A patch of protein that mixes nonpolar side chains, exposed backbone and a few charges poses a chemical problem: a binder has to displace water from it without leaving the polar groups unpaired. Here the patch spans helix, strand and loop on a DUF493 domain-containing protein from Gammaproteobacteria, and the binder is a nanobody. All structures and binding effects described here are computed, not measured.

Target sequence: MSNDTLLEFPCEFPIKMMGKDTDEFHATARALVEKHTGPLDDTRIQTAQSRNGRFVSITVTVEAVSQQQLDAIYTDVSAHEAVLMAL

Starting nanobody: QVQLVESGGGSVQAGGSLRLSCAASGSLSSLLTKAWFRQAPGKGREGVAVIGLRTDYADAVKGRFTISQDNAKNTLYLQMNSLKPEDTAMYYCAAVAAYISTYYWQEPEFYDYWGQGTQVTVSS

Backbone model:
């Protein structure tokens, strides 16, 4: 996993996704994470416009329960056509 | 700040092999997506191979090229076998501190760090 720090679980972990500023991307970003965490309240989701103005970033902060959960989220997120990149 | 330096280019006859290296000045493992691109004269840069969450290749090189990395040596590699004249190009390593989606890894604009390139020439 690219996040090679030694995490203690459970922990609060911010998952940042970038994509075009569309309703599809906003819904998709949330859904991809909720598939693995269950429903998240809106306070865990923050958006910001990217520096170049062409894209938006959506940060979903999860209570991660394991490295396997995080790996599964990044696998799904990085394989969806609405997502340009994640970190 | 990361610097990337390619080496291993040269001239080879068709059917031959070359191994390209890309040495990184900082931690290669912190660059979540690493890729090789190539550019033939008069053409745009095209993605050749990527290593990130997954490894992938351009169709033209599948089965002939292998991307790999050695984190202890901070080095990215491209093993190129069964070379063809069509593989003649300047080869660049590139990287970014993010996972690029499988749909977009071939787009040069999403990579922040680039090497100077190493020339590969394949004669018939």
């Amino acid at each position: 996993m690219s996040n090679d720090t030694l995490l203690e679980f459970p922990c609060e972990f911010p998952i940042k996704m970038m994509g075009k500023d569309t309703d599809e991307f906003h819904a998709t970003a949330r859904a991809l994470v909720e598939k693995h965490t269950g429903p998240l309240d809106d306070t865990r989701i923050q958006t910001a416009q990217s520096r170049n103005g062409r894209f938006v970033s959506i940060t979903v902060t999860v209570e991660a329960v394991s490295q396997q959960q995080l790996d599964a989220i990044y696998t799904d997120v990085s394989a969806h056509e609405a997502v340009l990149m994640a970190l | 700040q990361v610097q990337l330096v390619e080496s291993g280019g040269g001239s080879v006859q068709a059917g031959g092999s070359l191994r390209l290296s890309c040495a990184a000045s900082g931690s290669l493992s912190s660059l979540l997506t690493k890729a090789w691109f190539r550019q033939a004269p008069g053409k745009g840069r095209e993605g050749v191979a990527v290593i990130g969450l997954r490894t992938d290749y351009a169709d033209a090189v599948k089965g002939r090229f292998t991307i790999s990395q050695d984190n202890a040596k901070n080095t990215l590699y491209l093993q190129m076998n069964s070379l063809k004249p069509e593989d003649t190009a300047m080869y660049y390593c590139a990287a970014v501190a993010a996972y690029i989606s499988t749909y977009y890894w071939q787009e040069p604009e999403f990579y922040d760090y680039w090497g100077q390139g190493t020339q590969v020439t394949v004669s018939s």

Numbering runs sequentially along each chain and follows no antibody scheme. At the start, the nanobody's CDR3 loop makes most of the contacts, lying along the target from Y74 to L87, with some help from CDR1 and CDR2. Each variant is compared with the working design, the best one so far.

## Variant 1

Compared with the starting design, does A98F+Y99I+Y104H improve binding?

Yes, predicted binding improves, and this becomes the working design. In CDR3, F98 keeps alanine's contacts with target M85 and L87 and also reaches M18. I99 gives up tyrosine's hydrogen bonds to target S2, but still rests on Y74 and pairs with the backbone of A86. H104 touches less of the target while retaining a hydrogen bond to the E81 backbone, and binder D112 gains a salt bridge to target R51. Covering more nonpolar surface plausibly helps, though no single substitution can take the credit.

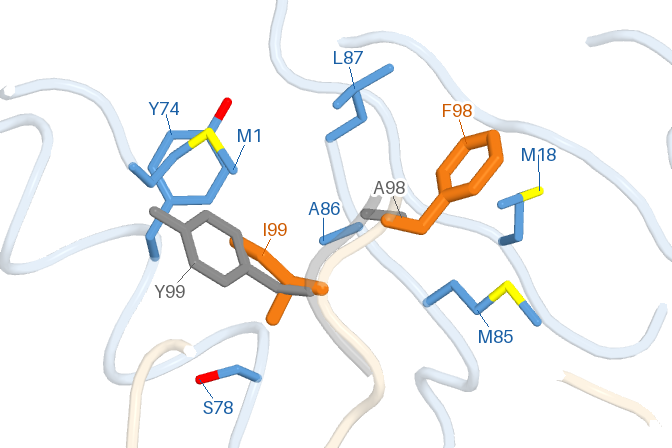
A98F and Y99I are shown near target M18, Y74, M85, A86 and L87, with old side chains gray, new ones orange and target residues blue. Dashes in these pictures mark polar contacts in a single prediction; the text goes by what most predictions agree on, which may be fewer bonds.

## Variant 2

Is S29T+L32G+T102F a gain, a loss or neutral for binding?

It is a predicted loss. In CDR1, T29 gains a hydrogen bond to target D4, while G32 loses leucine's light touch on target L87. In CDR3, F102 keeps the backbone pairing with target S78 but lacks threonine's additional hydrogen bond. Binder R54 also lets go of S78, so looser anchoring on the helix may contribute.

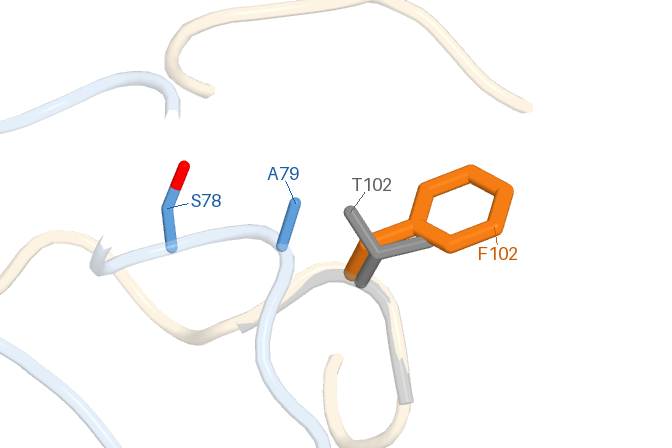
T102F is shown beside target S78 and A79.

## Variant 3

Would L53D make the nanobody better or worse at binding?

The prediction is far worse. In CDR2, L53 lies against target Y74, and aspartate trades that contact for a hydrogen bond to target S78. A carboxylate is costly to pull out of water, and the new bond probably cannot repay both that cost and the lost packing.

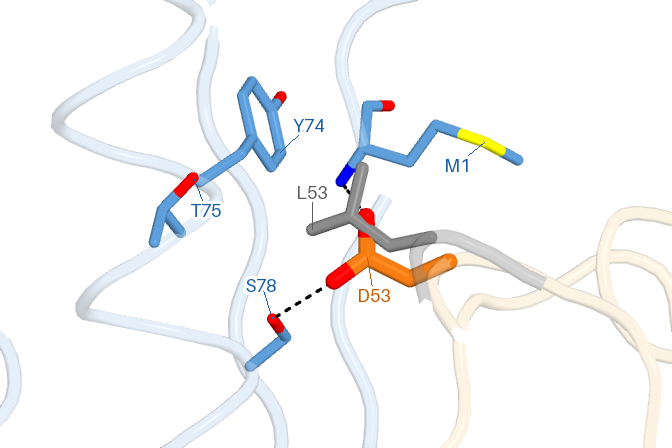
L53D is shown with target M1, Y74, T75 and S78.

## Variant 4

Does L32V+T102R+Y103V bind better than the working design?

No, predicted binding falls sharply. The variant cannot be placed reliably on the target, so its contacts are unknown. In the working design, binder Y103 spreads over target A79, H80 and E81. Valine may be too small for that job, but the other two substitutions could also be responsible.

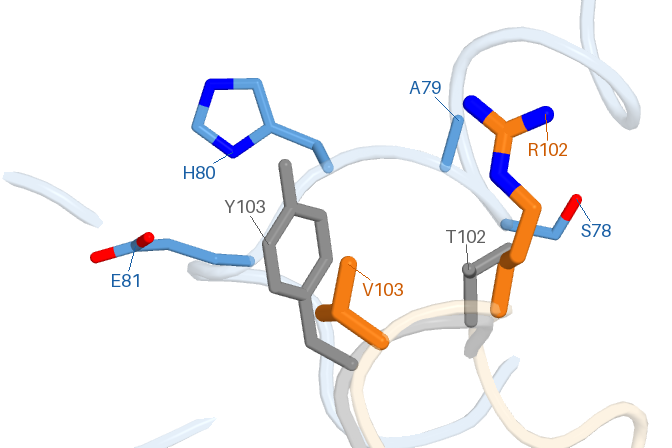
T102R and Y103V are shown with target S78, A79, H80 and E81.

## Variant 5

Should R54D count as a gain, a loss or neutral?

It counts as a computed loss. Arginine reaches from CDR2 to hydrogen-bond with target S78, whereas aspartate makes no lasting contact. Its shorter reach is a likely cause, although the reversed charge may matter too.

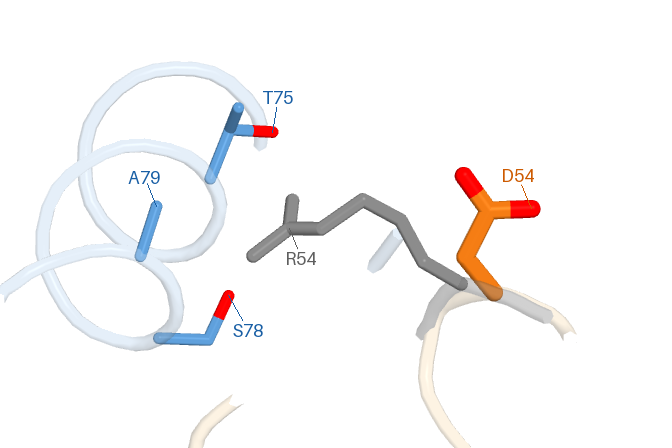
R54D is shown near target T75, S78 and A79.

## Variant 6

Would F98L+S101R+F110L strengthen or weaken binding?

It is expected to weaken binding greatly, and no dependable bound structure emerges. Before the change, binder F98 and F110 both cover the nonpolar surface around target M85, while binder S101 hydrogen-bonds to the backbone of target V83 and L84. Replacing both rings could uncover that surface, and arginine could crowd the backbone. This variant cannot separate those effects.

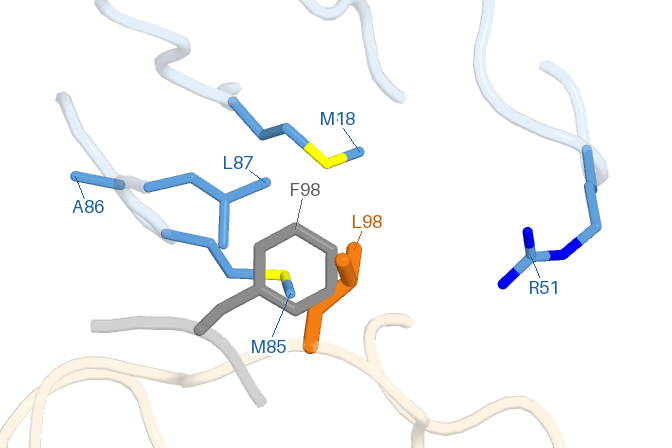
F98L is shown with target M18, R51, M85, A86 and L87.

## Variant 7

Does F110L alone improve on the working design?

Yes, modelled binding improves, and the substitution is carried forward. In CDR3, L110 stays against target F55 and M85 but drops phenylalanine's contact with L84. The contacts do not explain the gain. The result does suggest that the previous decline involves F98L or S101R.

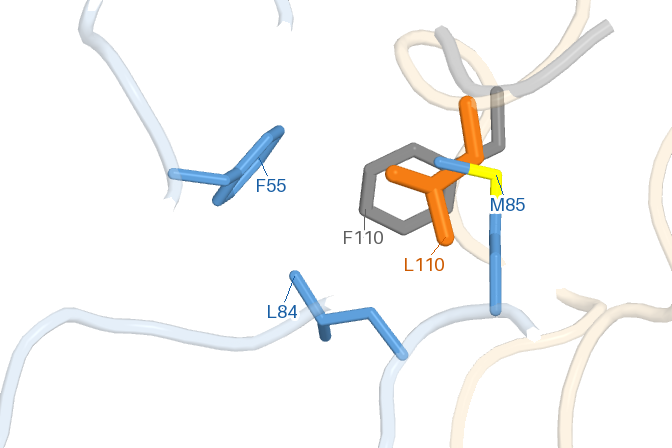
F110L is shown beside target F55, L84 and M85.

## Variant 8

Is F98L+I99V+Y103K a gain, a loss or neutral?

It is a large predicted loss, with no trustworthy placement on the target. The substitutions shrink the side chains that meet target M18, M85, L87 and Y74, and replace the ring over target A79 to E81 with a flexible, charged chain. Lost packing is a reasonable guess. F98L now appears in two steep declines, though never alone.

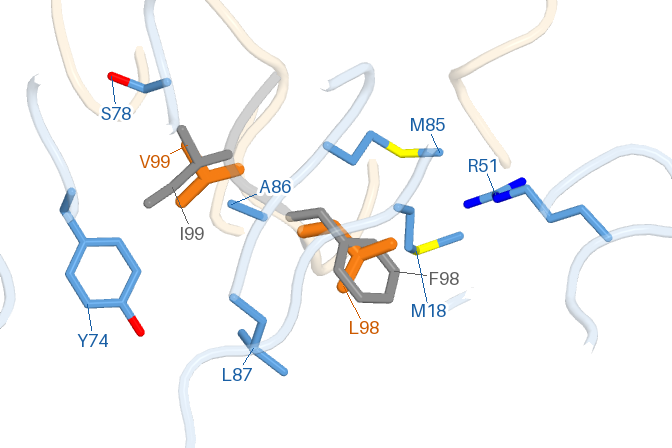
F98L and I99V are shown with target M18, Y74, M85, A86 and L87.

## Variant 9

With L32G as its only new substitution, would the nanobody hold the target more tightly or less?

It is predicted to hold the target less tightly. Binder L32 only grazes target L87, yet with glycine in its place, binder I99 loses its packing against target A86 and binder L110 leaves target F55, while binder F98 picks up A86. Leucine may help hold the loops in shape, which flexible glycine would do less well.

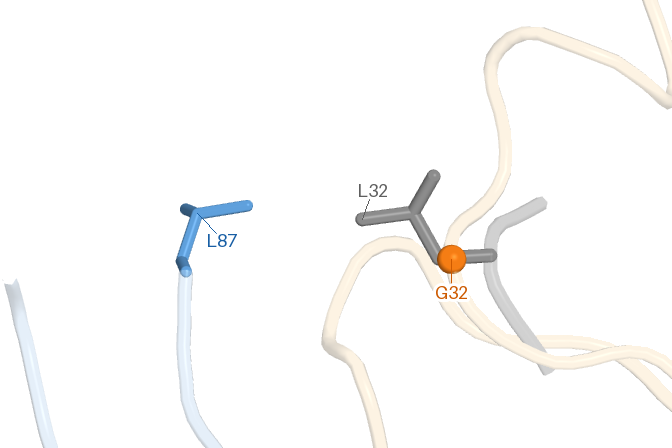
L32G is shown near target L87.

## Variant 10

Compared with the working design, does V96L+T102K improve binding?

Yes, binding is predicted to improve, and both CDR3 substitutions are kept. V96 only brushes target R51, whereas L96 settles against M85. K102 preserves the backbone hydrogen bond with target S78 and adds contact with A79, as lysine's long hydrocarbon stem is suited to do.

Nearby, binder F98 gains target K16 and A86, and binder S101 shifts its packing from target S78 to L84. Binder I99 and I100 lose some packing. The loop may fit better overall, but neither substitution is tested alone.

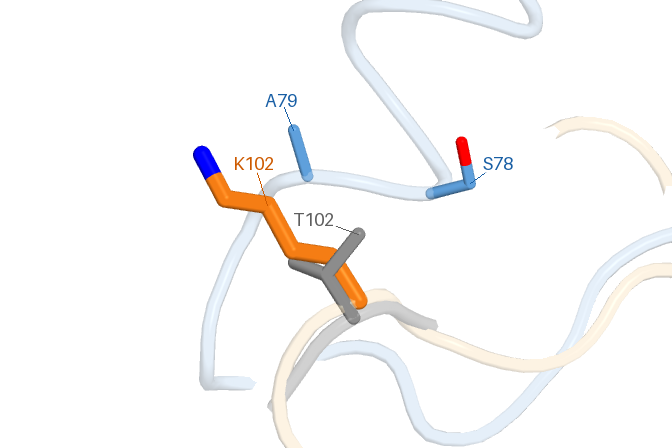
T102K is shown beside target S78 and A79.

## Variant 11

Does S101Y+E109T amount to a gain, a loss or no change?

It amounts to a large modelled loss, and the bound arrangement becomes uncertain. Binder E109 has no stable target contact, while S101 sits close against the backbone of target V83 and L84. Tyrosine may not fit there, as suspected for arginine. However, the pair does not isolate S101Y, so E109T could also matter.

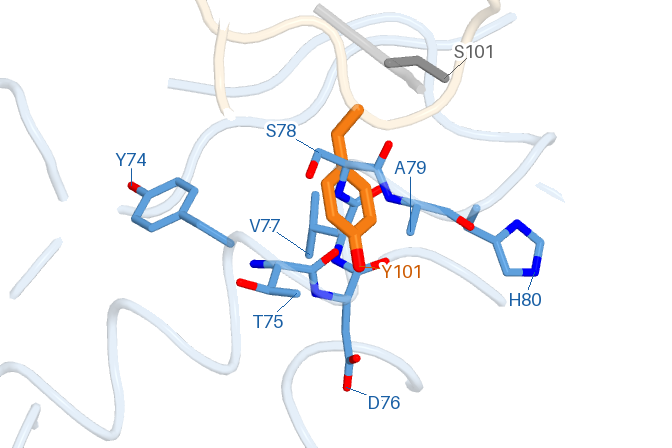
S101Y is shown laid onto the earlier design's pose, beside target residues Y74 through H80.

## Variant 12

Would Y103F make the nanobody a better or worse binder?

Neither, as predicted binding is about the same, and the working design keeps Y103. Both rings lie against target A79, H80 and E81, which suggests that the ring supplies the contact and the hydroxyl adds little.

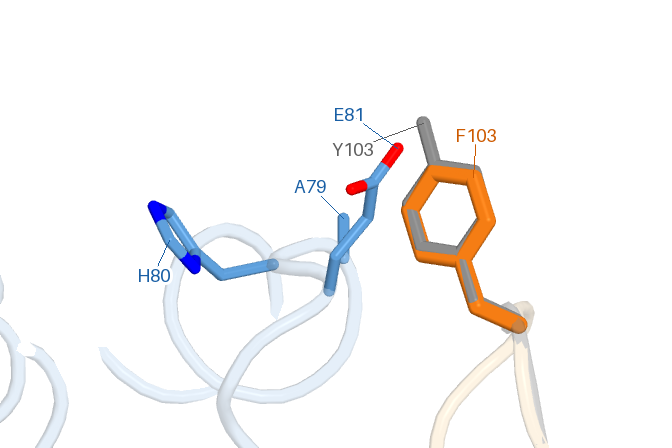
Y103F is shown with target A79, H80 and E81.

## Variant 13

Does F98G+I99Y improve on the working design?

No, computed binding declines steeply. Binder F98 covers target K16, M18, M85, A86 and L87, while glycine merely skims the last two. Y99 retains isoleucine's contact with target Y74 and its backbone bond to A86. The contacts therefore point to the missing ring at position 98, although the pair does not isolate it.

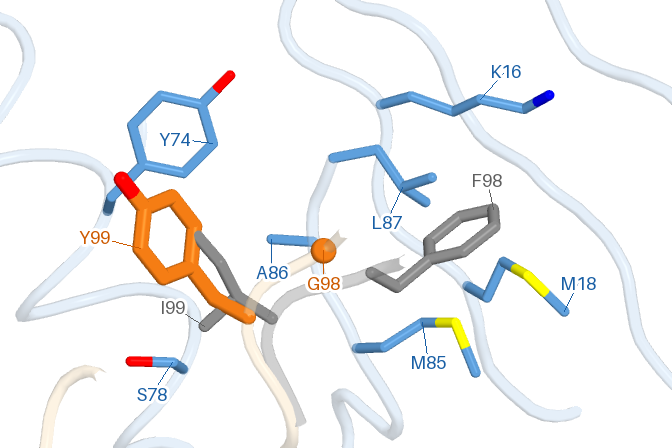
F98G and I99Y are shown with target K16, M18, Y74, M85, A86 and L87.

## Variant 14

Is I99S a gain, a loss or neutral?

It is a large predicted loss. Serine keeps the backbone hydrogen bond to target A86 but loses the packing against Y74, and a new hydrogen bond from binder S101 to the backbone of target S78 does not compensate. Backbone pairing here seems to need nonpolar packing alongside it.

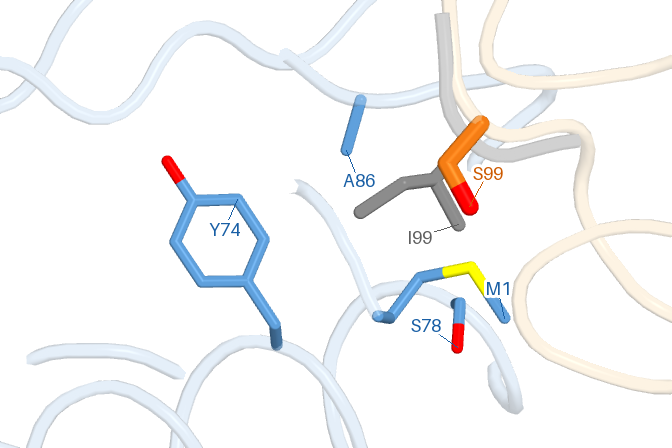
I99S is shown with target M1, Y74, S78 and A86.

## Variant 15

Would L53E+D112L help or hurt binding?

It is expected to hurt. Binder L53, which now rests on target M1, becomes a glutamate that hydrogen-bonds to target S78, much as aspartate does. In CDR3, L112 cannot keep the salt bridge to target R51. Either loss could explain the decline, which comes despite binder I100 regaining contact with target M85.

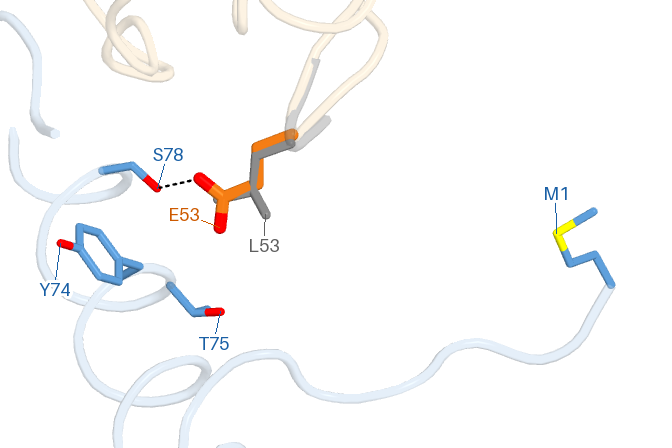
L53E is shown with target M1, Y74, T75 and S78.

## Variant 16

Does I99F+Y103Q bind better than the working design?

No, predicted binding declines. F99 keeps the backbone bond to target A86 but lies against S2 instead of Y74. Q103 touches only target E81, giving up A79 and H80, and binder K102 also loses A79. Thinner coverage of the helix and adjoining loop is a plausible cause, and either substitution may contribute.

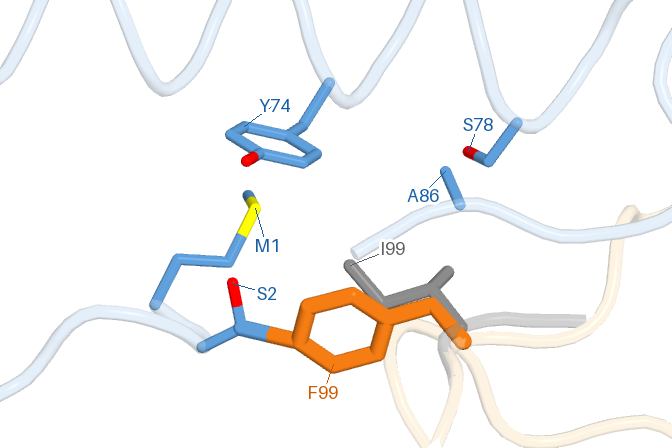
I99F is shown with target M1, S2, Y74, S78 and A86.

## What the target asks of a binder

The best design is variant 10, which carries V96L+A98F+Y99I+T102K+Y104H+F110L. It is predicted to bind far better than the start, and its interface is modelled with confidence.

Final nanobody: QVQLVESGGGSVQAGGSLRLSCAASGSLSSLLTKAWFRQAPGKGREGVAVIGLRTDYADAVKGRFTISQDNAKNTLYLQMNSLKPEDTAMYYCAALAFIISKYHWQEPELYDYWGQGTQVTVSS

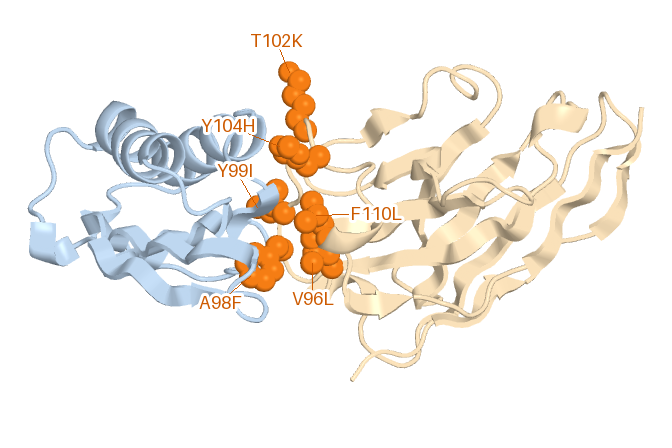
The final complex is shown with the target pale blue, the binder pale orange and the side chains that differ from the start as orange spheres.

The predictions favor a CDR3 whose positions 99, 101 and 102 pair with the backbone of target A86, L84 and S78, with nonpolar packing around those bonds. The favored combination has phenylalanine at binder position 98 over target M18, M85 and L87, isoleucine at 99 against target Y74, and leucines at 96 and 110 beside target M85. It keeps a small serine at 101 and an aromatic ring at 103, where tyrosine and phenylalanine serve about equally. Binder K102 and H104 belong to this combination, though their separate contributions are unknown.

At the margins, the predictions favor keeping binder L32 and L53, along with R54 for its hydrogen bond to target S78 and, less certainly, D112 for its salt bridge to target R51. They disfavor glycine at binder position 32, acidic side chains at 53 or 54, and serine at 99. On the weaker evidence of combined substitutions, they also disfavor bulk at 101 and removal of the rings at 98 and 103.